Tuning a minibinder against 7,8-dihydroneopterin aldolase

The starting design was an 84-residue minibinder that sat with its second and third helices against 7,8-dihydroneopterin aldolase from Hyphomicrobiales. All structures and binding effects here were predicted by evaluating modelled interfaces, and none was measured.

Target sequence: MSLPSKVIIEQLELHAYHGWHKHEKEFGQPFTVDIEFDVDIAIEAASDLLQDALDYDAIVTTVRRLFVESRYKLVEAAAATLARGLLEQFPRVDAVHLRIRKLKPPIPERIGAVGVDLRLTRDQL

Starting binder: GVQDVIAAMEAGVEYSEEAEEAVEDYIGLKLFLAALQEELQATIDSGDRSSHSIEKIAHLRNLIRRVKKRIRETEVEIMRLAAQ

The two are predicted to dock like this:
Amino acid sequence: MSLPSKVIIEQLELHAYHGWHKHEKEFGQPFTVDIEFDVDIAIEAASDLLQDALDYDAIVTTVRRLFVESRYKLVEAAAATLARGLLEQFPRVDAVHLRIRKLKPPIPERIGAVGVDLRLTRDQL
Amino acid sequence: GVQDVIAAMEAGVEYSEEAEEAVEDYIGLKLFLAALQEELQATIDSGDRSSHSIEKIAHLRNLIRRVKKRIRETEVEIMRLAAQ
């Protein structure tokens, strides 16, 4: 029996150094990352065993490694790298949907955030 | 001062590429400082006394101090470059 689902992490706040401007590269800024994994959870739903479930700690560790420990000029590049890396690290996952937002854009207008909303399927790797 | 240099650039006075880059950096730093100060004030005004909020305030204060220092350094550099 299949149980297609979305496993989610919402509002993961990270301090990272992506950006075009010198101050963004030097000082960093807060970003938020929302993640949805398309994954079948029938096995863990039936077994009720932690070992059968996606490991949230491993997901966050992977995000930190791929997003916080890298530096791109464009949020688009950081997002694409993170999406590909998440699919590579978690082979059970059929697709990933990311929303990445830069909370302090260097723009004089008042803007809540700028960012990228991207979806990547395993077929697109 | 720096405002006079900025006004001259906006009026079409030519400066070195280095001076123009320094002014762009300065403007970016000033916008970033304003955003940090706004975030600090909002965090204080929330009244949240959790350890997370206390750590965020301390982080923001440290970051603001560092950005202000860089702004002062950039002001000096702009005036040096403009005098060439």
């Amino acid at each position: 029996m299949s149980l297609p689902s979305k496993v989610i992490i919402e509002q993961l706040e990270l301090h990272a150094y992506h950006g075009w401007h010198k101050h963004e590269k030097e000082f960093g800024q807060p970003f938020t990352v929302d993640i949805e994994f398309d994954v079948d959870i029938a096995i863990e739903a039936a077994s009720d065993l932690l070992q059968d479930a996606l490991d949230y700690d491993a997901i966050v560790t992977t995000v930190r490694r791929l997003f916080v420990e890298s530096r791109y000029k464009l949020v688009e590049a950081a997002a694409a790298t993170l999406a590909r890396g998440l699919l590579e690290q978690f082979p059970r996952v059929d697709a990933v949907h990311l929303r990445i937002r830069k909370l302090k854009p260097p723009i004089p207008e008042r803007i809540g955030a700028v960012g990228v909303d991207l979806r990547l399927t395993r077929d697109q790797l | 001062g720096v405002q006079d240099v900025i006004a001259a650039m906006e009026a079409g006075v030519e400066y070195s590429e280095e001076a123009e880059e320094a002014v762009e950096d300065y403007i970016g730093l000033k916008l970033f400082l304003a955003a940090l100060q706004e975030e600090l004030q909002a965090t204080i005004d929330s009244g949240d006394r959790s350890s997370h909020s206390i750590e965020k305030i301390a982080h923001l204060r440290n970051l603001i101090r560092r950005v202000k220092k860089r702004i002062r350094e950039t002001e000096v550099e702009i005036m040096r470059l403009a005098a060439q």

Binder residues F32, L63, R66, V67 and R70 gathered around target F27, while L29 and F32 lay against target H23. Binder L31 rested on target P108, and A35 on target K104. Salt bridges joined binder D25, E38, E39 and R70 to target K22, R110, K104 and E26, respectively. Each round mutated the parent, meaning the best binder so far.

Round 1. Against the parent, F32->I was predicted to leave binding about unchanged. In helix 2, the phenylalanine had contacted target H23 and F27, whereas isoleucine met F27 and P106. The pose shifted, with binder E38 switching from target R110 to K104 among other exchanges, so gains may have offset losses. The parent stayed.

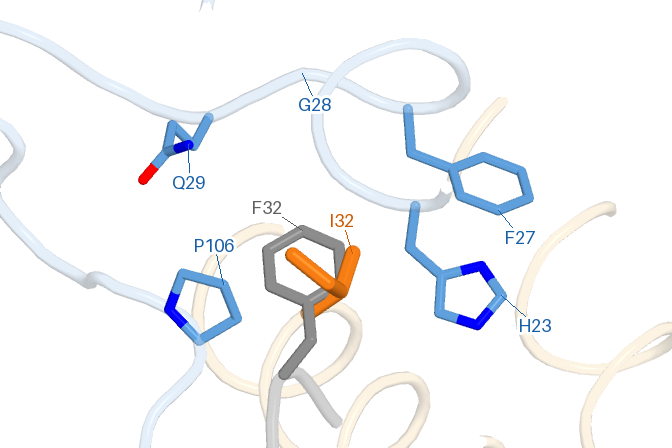
F32->I, with the old side chain gray, the new one orange, and target H23, F27, Q29 and P106 blue. Dashes in these pictures mark polar contacts in a single prediction; the text follows the consensus of the predictions, so the two can differ.

Round 2. On this prediction, E38->P/R66->Y/V67->S made binding weaker. E38 had paired with target R110, and the other two had leaned on target F27. No reliable pose emerged to show what replaced those contacts. Proline may have disturbed helix 2, but the mutations could not be judged separately, and all were dropped.

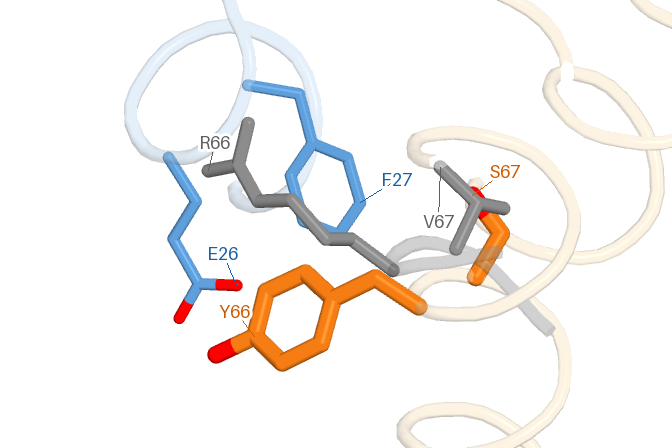
R66->Y/V67->S with target E26 and F27.

Round 3. After L29->W/A35->N/H59->T, the modelled binder held on about as tightly as the parent. Tryptophan extended the contact at 29 from target H23 to F27, asparagine traded packing on target K104 for a hydrogen bond to the P105 backbone, and threonine lost a faint touch on target H15. Binder E39 and R70 also lost packing, perhaps cancelling any benefit. Nothing was kept.

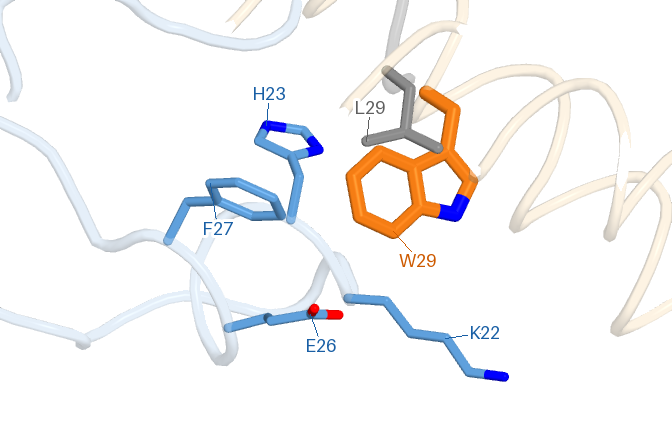
L29->W with target K22, H23, E26 and F27.

Round 4. Grafting R66->K onto the parent left its predicted grip much the same, so arginine stayed. Lysine only grazed target F27, where arginine had packed, while binder F32 picked up target K104. This helix 3 position apparently tolerated either long, positive side chain.

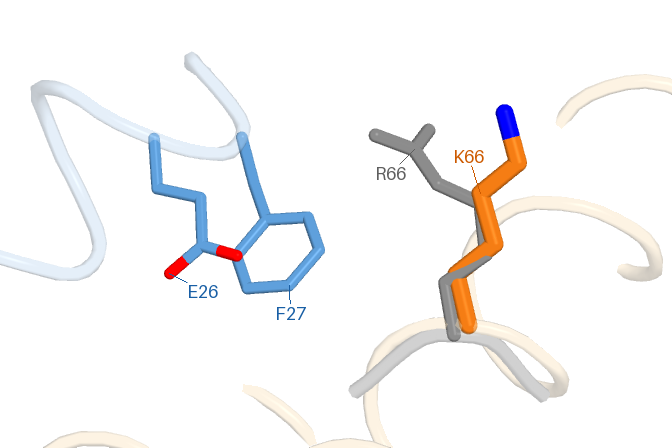
R66->K with target E26 and F27.

Round 5. L31->F/F32->Y/E38->Q was predicted to give a poorer binder than the parent and was discarded. L31 had contacted target P108, F32 target H23 and F27, and E38 target R110. Glutamine lacks the charge for a salt bridge, but the new pose was too uncertain to explain the decline.

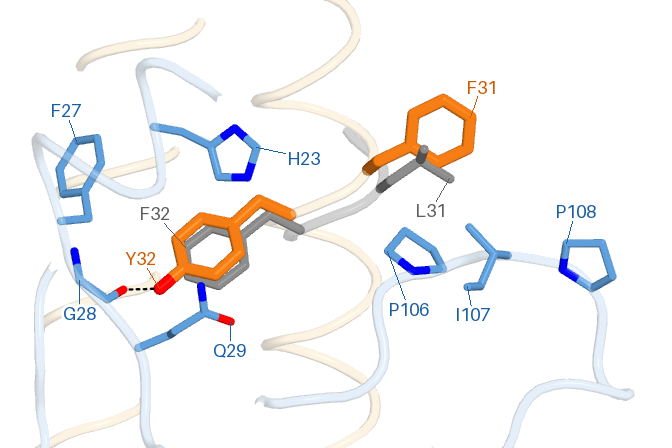
L31->F/F32->Y with target H23, F27, P106 and P108.

Round 6. Y15->F made computed binding no different. This binder loop position had no lasting contact with the target, with or without its hydroxyl. Binder L31 gained a contact with target P106, to no evident benefit, and the parent stood.

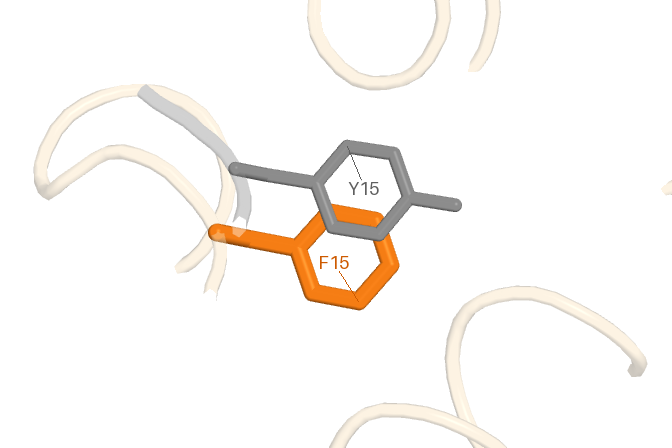
Y15->F, with no target residue near enough to draw.

Round 7. After R70->L, the binder was expected to hold about as tightly as the parent. The salt bridge from helix 3 to target E26 disappeared, as did the one between binder D25 and target K22. Leucine, however, settled against target K22, E26 and F27, and that broader packing plausibly compensated. R70 was retained.

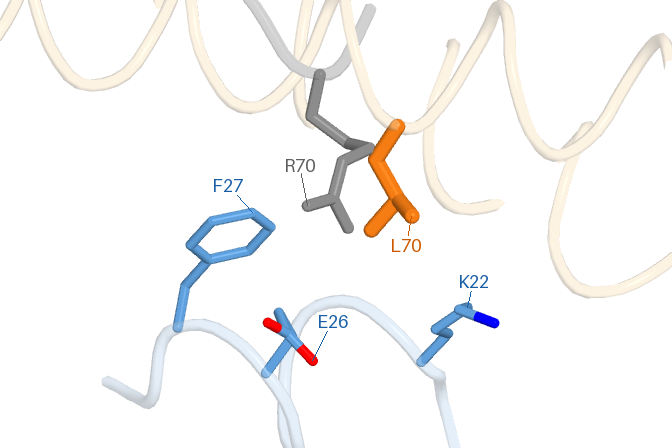
R70->L with target K22, E26 and F27.

Round 8. Putting E39->Y into the parent greatly improved its predicted grip. The helix 2 glutamate had packed and paired with target K104, whereas tyrosine lay against target P30 and L103. Binder L31 also reached target P106, L36 reached target L103, and H52 hydrogen-bonded to target E13, although packing on target H23 by L29 and on P108 by L31 fell away. Covering a nonpolar patch with a ring probably paid better than a salt bridge, which must compete with water. This became the parent.

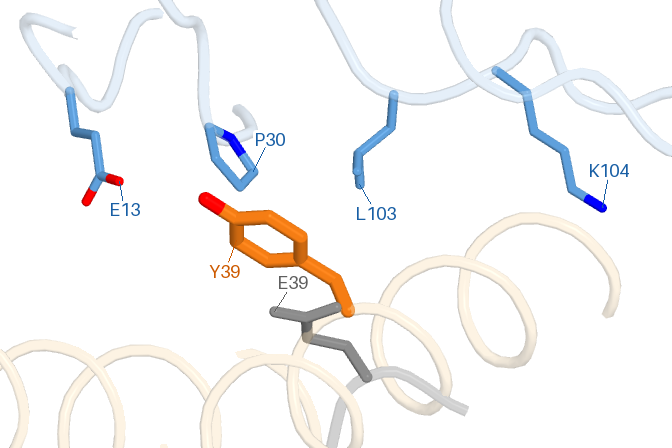
E39->Y with target E13, P30, L103 and K104.

Round 9. Against the new parent, L29->Y/L31->F/K56->R was predicted to leave binding essentially unchanged. Tyrosine firmed up light contacts with target H23 and F27 and hydrogen-bonded to target E26. Phenylalanine added target P108 to P106 and I107, and arginine preserved the lysine's salt bridge to target E13. The extra contacts did not explain the flat result, and the set was not kept.

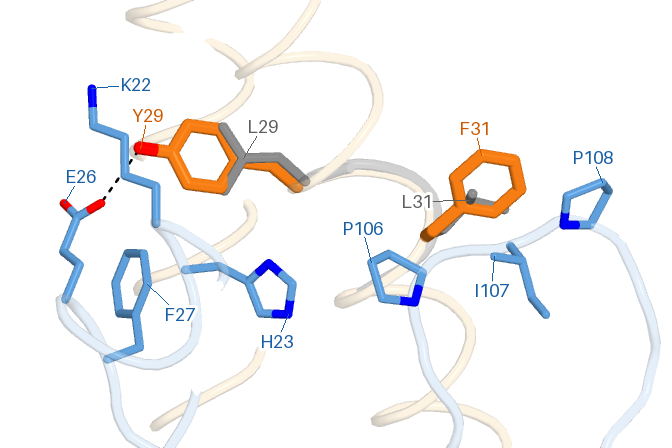
L29->Y/L31->F with target H23, E26, F27 and P106 to P108.

Round 10. In the model, D25->S/F32->M/R70->Y made binding far weaker. Serine gave up the salt bridge to target K22, and tyrosine the one to target E26. F32 had spanned target H23, F27, Q29 and L103, but methionine kept only H23, and binder L63 also came off target F27. Losing charge pairs and central packing together was probably too much. The parent stayed.

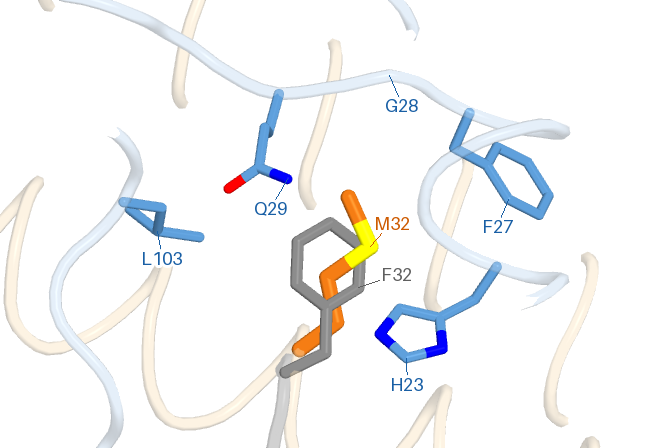
F32->M with target H23, F27, Q29 and L103.

Round 11. After R70->F, the modelled binder held on more loosely than the parent, so the mutation was dropped. The ring still contacted target F27 but could not pair with target E26. Leucine had shed that bridge without penalty on the earlier parent, possibly because it added packing on target K22 and E26, which phenylalanine did not.

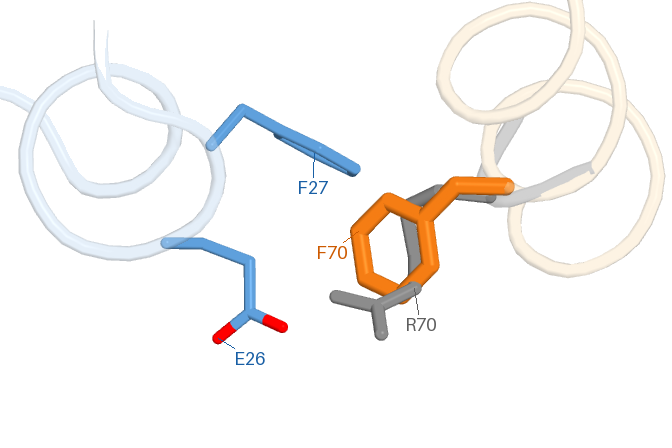
R70->F with target E26 and F27.

Round 12. Grafting S51->A onto the parent left its computed grip about where it was. Neither side chain at this helix 3 position consistently reached the target, which likely explained the indifference. Serine remained.

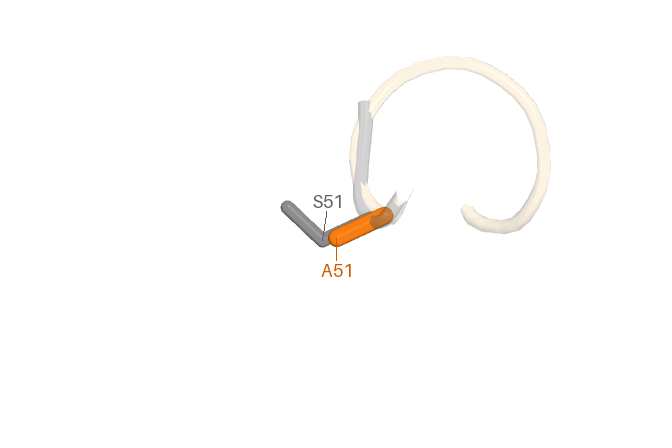
S51->A, with no target residue within drawing range.

Round 13. Against the parent, G28->L was predicted to give a better binder. Glycine had only brushed target H23 and P106, while leucine reached out from helix 2 to rest on target loop residues H21 and P106. It probably filled unused space, and leucine also favors a helix more than glycine does. L28 was carried forward.

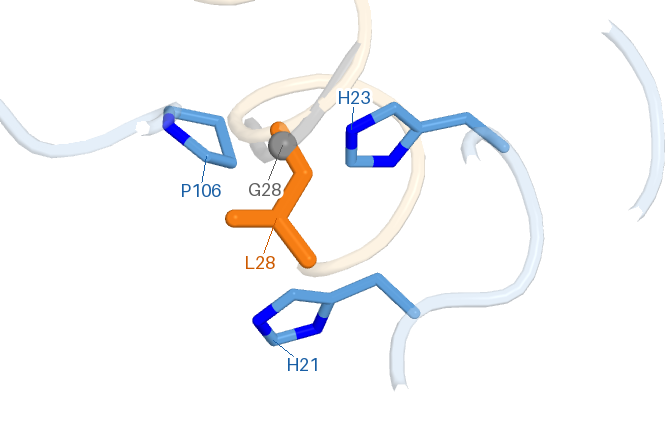
G28->L with target H21, H23 and P106.

Round 14. On this prediction, L31->F/Y39->A/V67->A made binding much weaker. A39 lost target P30 and scarcely reached L103, A67 kept just a trace of contact with target F27, and F31 held target P106 but not I107 or P108. Since L31->F had been tolerated within round 9, the shortened side chains were the likelier cause, though neither was tested alone. All were discarded.

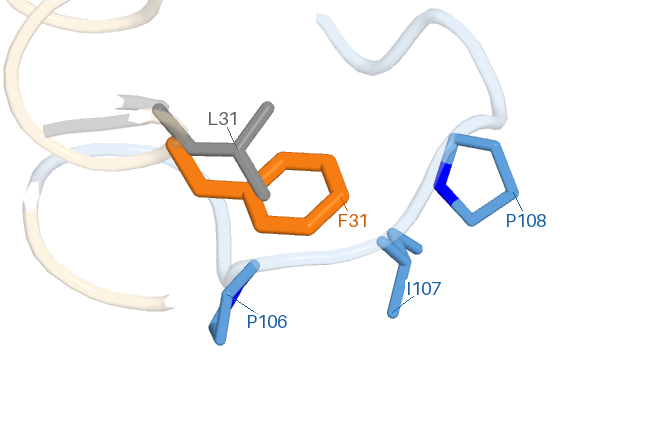
L31->F with target P106, I107 and P108.

Round 15. After E20->R, the binder was predicted to hold about as tightly as the parent. This helix 2 position had no stable target partner before or after, so reversing its charge apparently mattered little. E20 stayed.

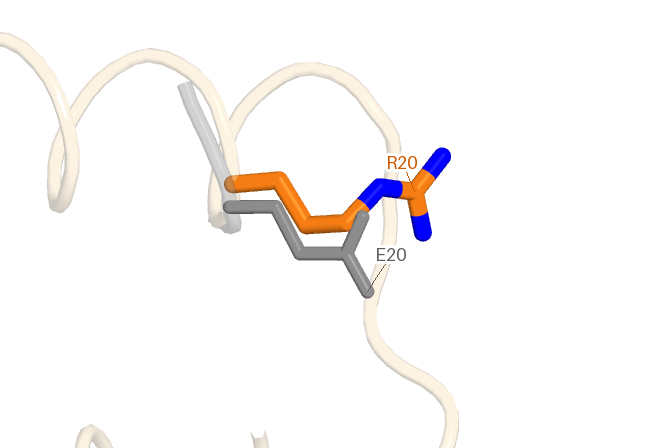
E20->R, with no target residue close enough to show.

Round 16. Adding A35->S/H52->Y/H59->A to the parent improved its modelled grip. Where alanine had skimmed target L103 and K104, serine packed against L103 and hydrogen-bonded to the K104 backbone. In helix 3, Y52 kept the histidine's hydrogen bond to target E13 and added packing there, while A59 gave up a hydrogen bond and packing with target H15. The gains seemingly outweighed that loss, but no single mutation could be credited. All three entered the parent.

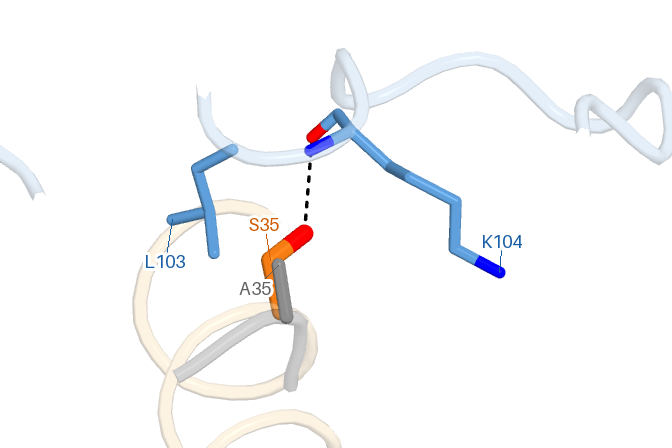
A35->S with target L103 and K104.

Round 17. Against that parent, E21->K was predicted to give a far poorer binder and was rejected. The helix 2 glutamate had formed a salt bridge with target K22, whereas lysine sat near the positive charge of target K104. Exchanging attraction for repulsion probably explained why this reversal hurt when the one next door had not.

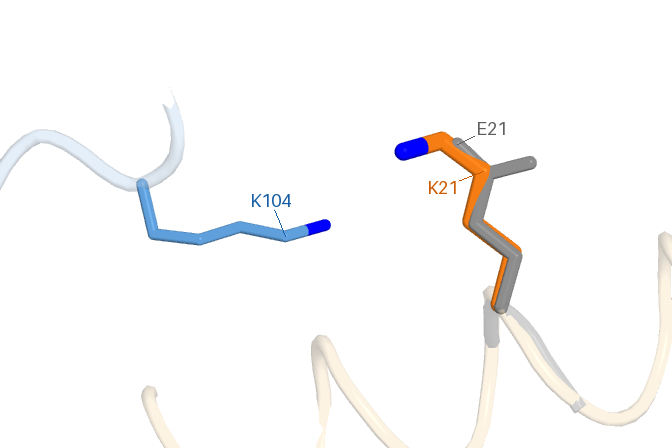
E21->K with target K104, the old binder overlaid on the new pose.

The best design came from round 16. It carried G28->L/A35->S/E39->Y/H52->Y/H59->A and was predicted to bind far better than the start, with a confidently modelled interface.

Final binder: GVQDVIAAMEAGVEYSEEAEEAVEDYILLKLFLASLQEYLQATIDSGDRSSYSIEKIAALRNLIRRVKKRIRETEVEIMRLAAQ

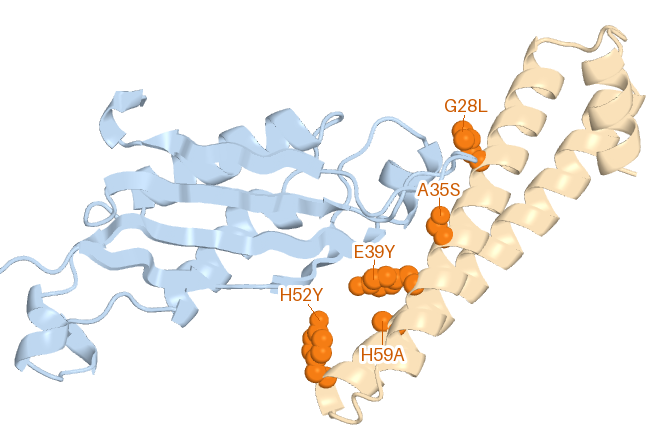
The final complex, with the target pale blue, the binder pale orange and side chains that differ from the start as orange spheres.

For this target, the predictions favored nonpolar cover over its loops and nearby strand. The clearest cases were tyrosine at binder position 39, on target P30 and L103, and leucine at 28, on target H21, with binder L31 and L36 extending the cover over target P106 and L103. Binder F32, L63, R66, V67 and R70 supplied rings and aliphatic chains around target F27. A small hydrogen-bonding residue at 35 and tyrosine at 52 were favored as a set with alanine at 59.

Around that packing, the models favored complementary charges: acids at binder 21 and 25 for target K22, a positive residue at 56 for target E13, and arginine at 70 for target E26, although leucine at 70 was tolerated in the starting design. They argued against lysine at 21, aromatic rings at 70, and combinations that thinned the packing at 32, 39 or 67. Extra bulk at 29 and changes at non-contacting positions brought no predicted gain.